Designing a minibinder against an Azorhizobium phasin domain protein

The target is a phasin domain-containing protein from Azorhizobium.

Target sequence: MLTSPSRVRRMAMSDAFAFTNQWQDNLRAFQQNLLKLHPGAGPLAWPMSAVQSFWVETPLEVATHLQKFTAGQVQAQLNLFTDLSREDGPANLASKELAFLQQSAMAWNTEWLEIASLIQTKLLSAAQKPAEPGVEPYPLQRAA

Starting binder sequence: PSFAQFGFELVFALRLPLRREALRLVRRARRRERRRRHGHGRHGHEDARRDRERVKTILLIAFALENFFFFFLFA

A model of the two together, with the target as the first chain:
């Protein structure tokens, strides 16, 4: 069975439309969380401890998340190859390769959404950290 | 057509021949191992092992193509 070029294009367009909607929803949710912050919570107002924690913790968590994802992708590719190697002839090869790549594209989109959410959470945590002790009065947010 | 659509089609077009070649080599390696087990040709095990090493290389290239593209597509 041969996979037609128009079928490949339709699958790619459908995935791109869904991915765009997912990213718009992610960014809208992040914007809503930013609006909940104190007006003086921007990055220029962060205490040094928040800046240091963000730049150390965020890259490490992102790298760990990607390493776990990559290990899963290696297993998925080996499983597909094992399945294909047991089949006679190439009749399903193009169809199975297409399905695998579609699932991989969806998985990578999810991975980047999760990484974006991770970074957003770290940014929100840094923006909510109190001023360093004994140096500055904390902004008057407790009446909120 | 979007960059995402073009890239997806390109990765598919590049990976399919690599997948075919890897499968061909695995089947050849299995054939060569069967010949060794039946006493035909003392070099069948070495040739089958060489084929399996080539399969590992092809699978690594195909994996790298997929991950490199999708990593940068969504970045």
């Amino acid at each position: 069975m041969l996979t037609s070029p128009s079928r490949v294009r339709r699958m790619a367009m459908s995935d791109a439309f869904a991915f765009t909607n997912q990213w718009q929803d992610n960014l809208r949710a992040f914007q809503q969380n930013l609006l909940k912050l104190h007006p003086g919570a921007g990055p220029l107002a962060w205490p040094m401890s928040a800046v240091q924690s963000f730049w150390v913790e965020t890259p490490l968590e992102v790298a760990t998340h990607l390493q776990k994802f990559t290990a899963g992708q290696v297993q998925a590719q080996l499983n597909l190859f094992t399945d294909l190697s047991r089949e006679d002839g190439p009749a399903n090869l193009a169809s199975k390769e297409l399905a695998f790549l579609q699932q991989s594209a969806m998985a990578w989109n999810t991975e980047w959404l999760e990484i974006a959410s991770l970074i957003q959470t770290k940014l929100l945590s840094a923006a909510q950290k109190p001023a360093e002790p004994g140096v500055e009065p904390y902004p008057l947010q407790r009446a909120a | 057509p979007s960059f995402a659509q073009f890239g997806f089609e390109l990765v598919f077009a590049l990976r399919l021949p690599l997948r075919r070649e890897a499968l061909r080599l695995v089947r050849r390696a299995r054939r060569r191992e069967r010949r060794r087990r039946h006493g035909h040709g003392r070099h069948g095990h070495e040739d089958a092992r060489r084929d399996r090493e080539r399969v590992k290389t092809i699978l690594l290239i195909a994996f790298a193509l997929e991950n490199f593209f999708f990593f940068f597509l969504f970045a």

All structures and outcomes here come from computational prediction, and none has been tested in the laboratory.

Round 1 makes F12I/F70Y/F74Y in the binder. F12, in its first helix, touches target A94, E97, L98 and L101. In its second helix, F70 rests against target S104, A105 and W108, and F74 against F19, W108, N109 and W112. Predicted binding is greatly reduced, and the starting design remains the parent sequence. The variant has no reliable placement on the target. A smaller side chain and added hydroxyls may suit these largely nonpolar patches poorly, but the effects cannot be separated.

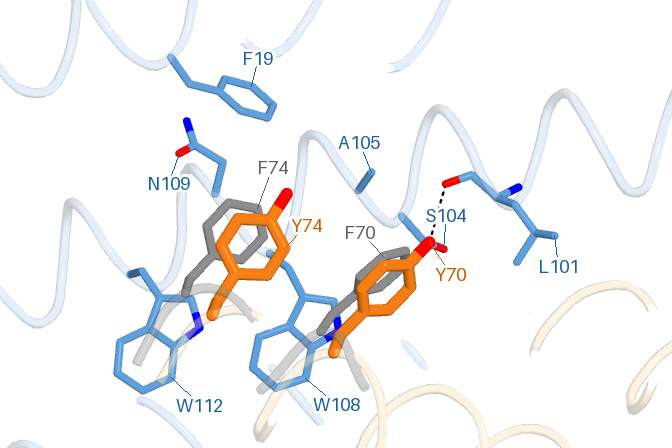
F70Y and F74Y near target A105, W108 and W112, with old side chains in gray, new ones in orange and target residues in blue. Only one of the repeated predictions is pictured each time, with dashes for its possible hydrogen bonds; the description keeps to bonds found in a majority of the models.

Round 2 tries E9Q/L65I/E66R. Binder E9 only grazes target V8, and L65 has no lasting contact, whereas E66 hydrogen-bonds to target Q77 and S104 and lies against L101. Computed binding goes down sharply, and the complex is too uncertain to read new contacts. The likeliest cause is E66R, which replaces a hydrogen-bond acceptor with a longer donor of opposite charge.

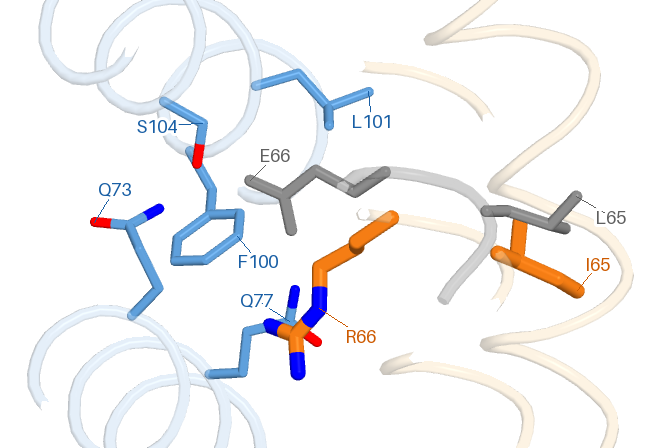
E66R and L65I, overlaid on the parent pose, near target Q77, L101 and S104.

Round 3 pairs E66R/N67Q. Next to E66 and its hydrogen bonds, binder N67 touches and hydrogen-bonds to target W108. This variant is predicted to bind far worse, again with no dependable binding geometry. Arginine at 66 is common to this round and the previous one, which strengthens the suspicion without isolating it.

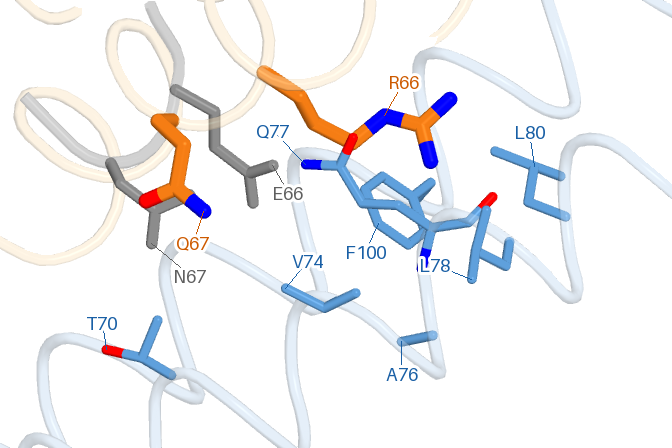
E66R and N67Q, overlaid on the parent pose, with target V74, Q77 and F100.

Round 4 makes E66S/F71Q, changing the same glutamate along with binder F71, which lies against target W108 and W112 and has a backbone hydrogen bond to W112. Predicted affinity is much lower, and the binder's position is unresolved. Serine may be too short to reach the glutamate's partners, and glutamine offers the tryptophans no aromatic ring.

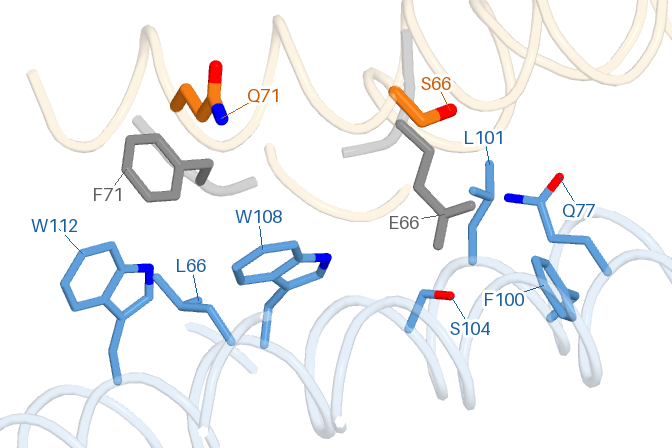
E66S and F71Q, overlaid on the parent pose, near target Q77, S104, W108 and W112.

Round 5 introduces F8L/E66K. Binder F8 covers target L98, L101 and Q102, while E66 links Q77 and S104. Computed binding drops steeply, leaving no trustworthy complex. Lysine, like arginine, reverses the charge at 66 and cannot accept hydrogen bonds, and leucine at 8 may also cover less of the target.

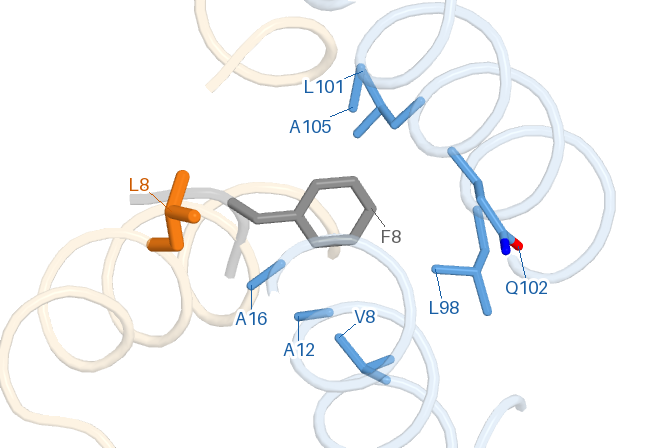
F8L, overlaid on the parent pose, beside target L98, L101 and Q102.

Round 6 tests F12Y/E66D/F74V. Binder F12 sits by target L98 and L101, E66 by Q77 and S104, and F74 by W108 and W112. Predicted binding is reduced, and the docking is again uncertain. Aspartate keeps the charge with less reach, so charge alone may not suffice at 66, though the lost ring at 74 or the hydroxyl at 12 could equally be responsible.

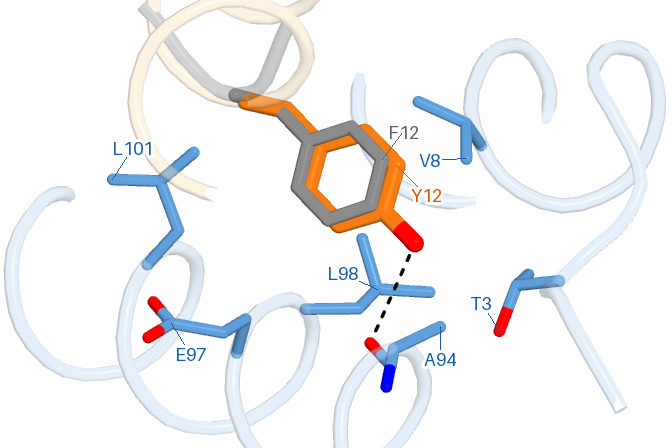
F12Y beside target A94, E97, L98 and L101.

Round 7 makes V26H/N67Q. Binder V26 touches target F81, and N67 hydrogen-bonds to W108. Predicted binding is improved, and this variant becomes the parent sequence. H26 stays against F81, while Q67 keeps the bond to W108 and also reaches target Q73. Elsewhere, binder E9 gains a salt bridge to target R9, and binder R30 loses its hydrogen bonds to S85. The longer amide and a ring beside F81 may both help. Since Q67 is acceptable here, E66R looks the likelier problem in round 3.

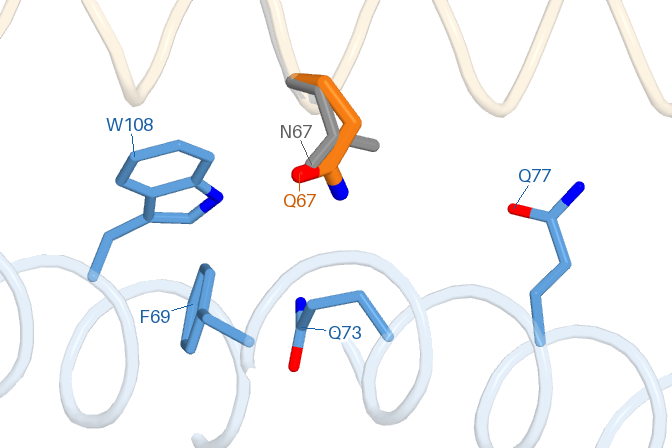
N67Q among target F69, Q73, Q77 and W108.

Round 8 tries F71A/F74D, replacing two binder rings that both lie against target W108 and W112. The variant is predicted to bind worse than the new parent, and its pose cannot be trusted. Alanine probably leaves the tryptophans uncovered, and aspartate brings a charge to a surface where shedding water would be costly.

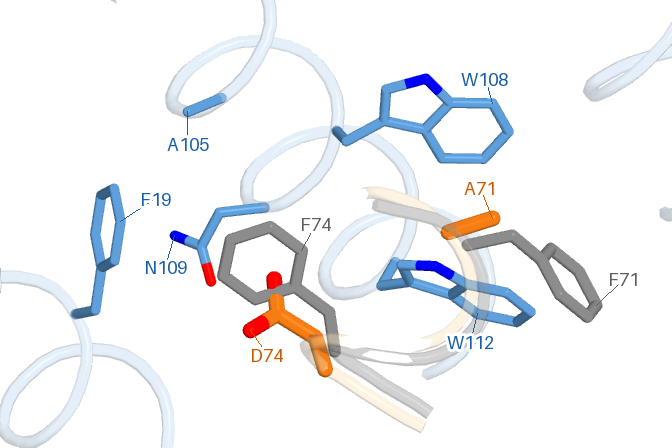
F71A and F74D near target W108, N109 and W112.

Round 9 combines Q5K/F63T/F71M. Binder Q5 touches target R9 and M13, F63 spans T70, Q73, V74 and Q77, and F71 meets both tryptophans. Computed binding goes down. K5 lies by target R9 and A12, T63 only brushes V74 and Q77, and M71 keeps W108 but loses W112. New polar contacts appear elsewhere, including a salt bridge from binder R27 to target D88, but they apparently do not make up for the lost aromatic packing.

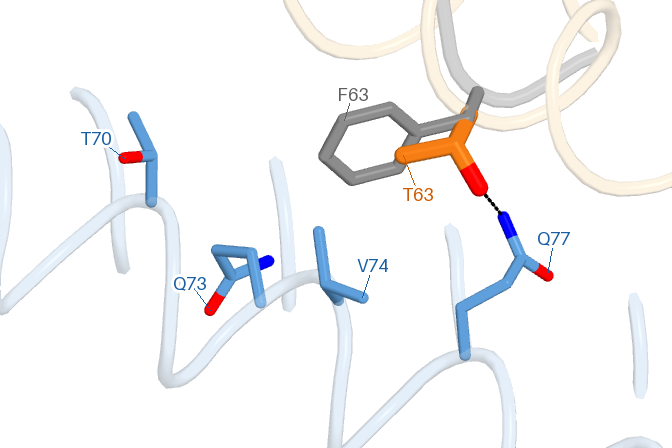
F63T facing target T70, Q73, V74 and Q77.

Round 10 makes F12R/R19M/L73A. In the parent, binder F12 touches target V8, E97, L98 and L101. R19 lies along L80, L84 and L93 and forms a salt bridge with E97, while binder L73 has no persistent contact. Predicted affinity is much higher, and all three mutations are carried forward. R12 still rests on L98 and L101, and M19 makes only light contact with the leucines, F81 and E97. Binder R15 now reaches target F100, and F74 reaches A105. Methionine may suit the leucine-rich patch better than a charged group, but the contacts do not readily explain so large a gain. Position 12 evidently need not be aromatic.

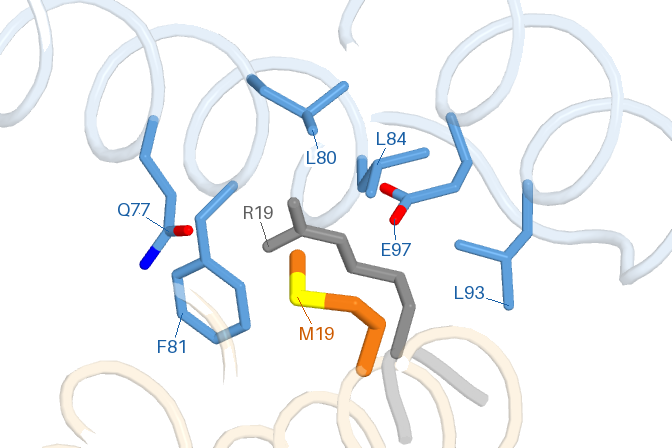
R19M near target L80, F81, L84, L93 and E97.

Round 11 tests F8M/F63Y. Binder F8 lies on target L98 and L101, and F63 on T70, Q73, V74 and Q77. Predicted binding is reduced, so the parent stands. M8 touches L101 and Q102 but loses L98. Y63 keeps its other neighbors and hydrogen-bonds to the backbone of T70. A new hydrogen bond need not be a net gain: the hydroxyl may give up water to form it, or the cost may lie in losing the ring at 8.

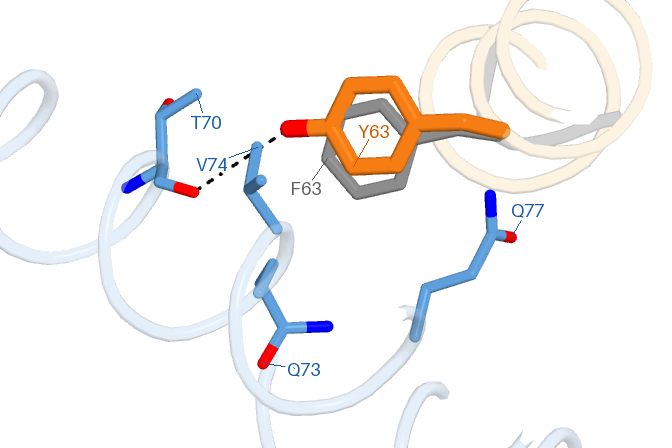
F63Y with target T70, Q73, V74 and Q77.

Round 12 introduces R12Q/L23N/E66Y. Binder R12 touches target L98 and L101, L23 touches F81, L84 and S85, and E66 now lies against F100 and L101. Predicted affinity is lower. Q12 retains only L101, N23 makes just glancing contact, and Y66 shifts to Q73, F100 and S104, while binder Q67 loses Q73. A polar amide at 23 plausibly fits F81 and L84 poorly, although either other mutation could contribute.

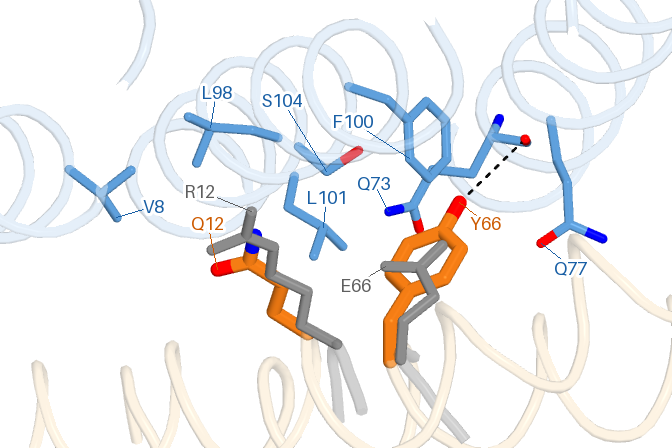
E66Y and R12Q with target Q73, L98, F100, L101 and S104.

Round 13 makes P17V/R36A, both in the binder's first helix and neither in regular contact with the target. The variant is predicted to bind better and becomes the parent sequence. The new side chains also stay off the target, but binder L16 gains contact with A94 and M19 settles against L80. The effect is probably indirect. Proline lacks a backbone NH and disturbs helices, so removing it may steady this stretch, and alanine at 36 also favors a helix.

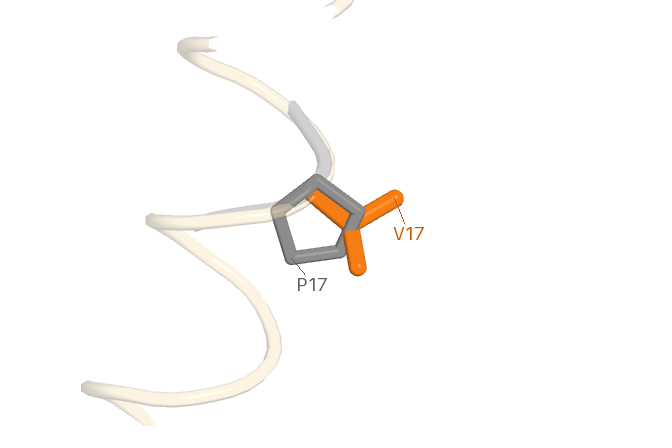
P17V, with no target residue near enough to be drawn.

Round 14 tries L16V/R27L/L59V. Binder L16 touches target L93, A94 and E97, R27 hydrogen-bonds to the backbone of E87, and L59 rests on F81 with a backbone hydrogen bond to Q77. Predicted binding is essentially unchanged, and the parent is kept. V16 retains only E97, L27 has no stable contact, and V59 touches Q77 and F81. The lost contacts seem dispensable, unless the mutations offset one another.

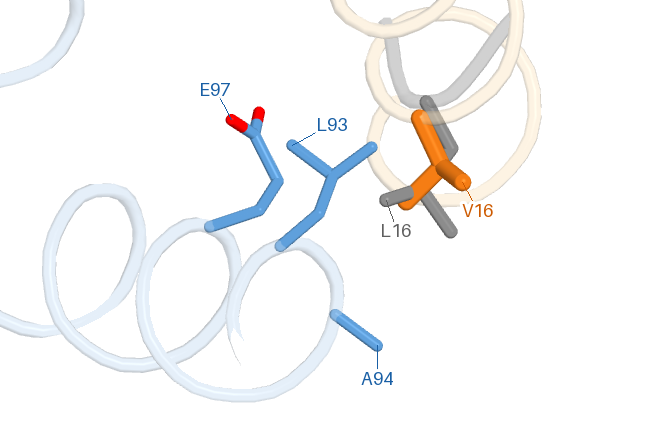
L16V beside target L93, A94 and E97.

Round 15 makes R15Q/L16N. Binder R15 forms a salt bridge with target E97, hydrogen-bonds to Q77 and touches F100, while L16 lies by L93, A94 and E97. Computed binding goes down by a large margin, and no credible pose emerges. Glutamine cannot form the salt bridge, and the previous round tolerated fewer contacts at 16, so R15 is the stronger suspect. That round kept 16 nonpolar, however, so asparagine may also matter.

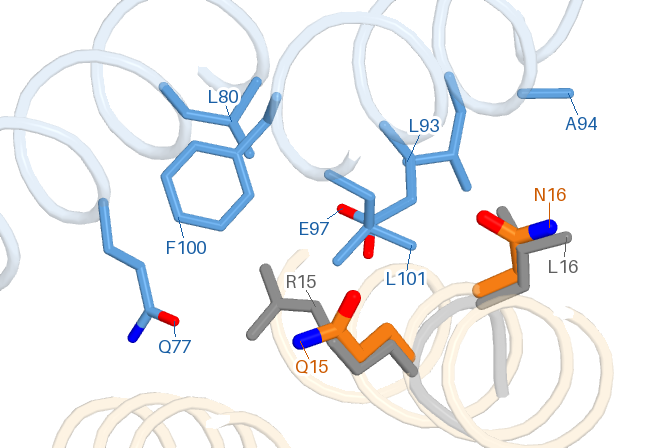
R15Q and L16N, overlaid on the parent pose, near target Q77, L93, E97 and F100.

Round 16 tests H40E/R42D, at binder loop positions with no sustained target contact. Computed binding stays about level, and the mutations are not retained. Neither acidic residue engages the target, which probably explains why the added negative charge matters little.

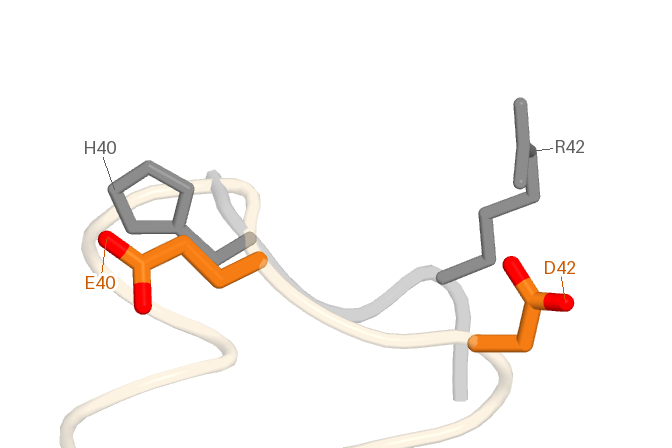
H40E and R42D, with no target residue within drawing distance.

The best design overall comes from round 13 and carries F12R/P17V/R19M/V26H/R36A/N67Q/L73A. It is predicted to bind far better than the starting design, with a confidently modelled interface.

Final binder sequence: PSFAQFGFELVRALRLVLMREALRLHRRARRRERRARHGHGRHGHEDARRDRERVKTILLIAFALEQFFFFFAFA

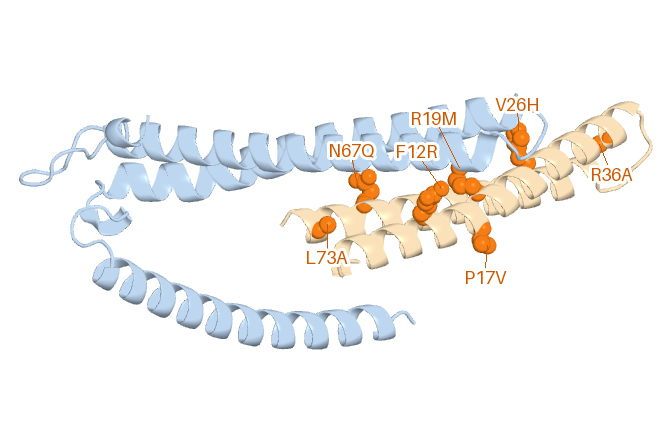
The final complex, with the target in pale blue, the binder in pale orange and side chains that differ from the start as orange spheres.

The predictions favor a binder that covers this target's nonpolar helical surface and adds a few well-placed polar groups, though every inference rests on mutations made in combination. Phenylalanine is favored at binder 70, 71 and 74 around target W108, with the latter two also on W112, at 63 against V74 and Q77, and at 8 against L98 and L101. Target L80, F81, L84 and L93 appear to suit nonpolar side chains at binder 16, 19, 23 and 59, with histidine accepted at 26.

Among the polar positions, the predictions favor arginine at binder 15 for target E97 and Q77, glutamate at 66 near S104, and glutamine at 67 between Q73 and W108. Arginine also serves at 12, and the first helix seems better without proline at 17. They argue against replacing the interface rings at 8, 63, 70, 71 and 74, even with tyrosine where it was tried, against short polar side chains on the nonpolar patches, and against giving up R15 or E66. Every variant that replaces E66 has lower predicted affinity.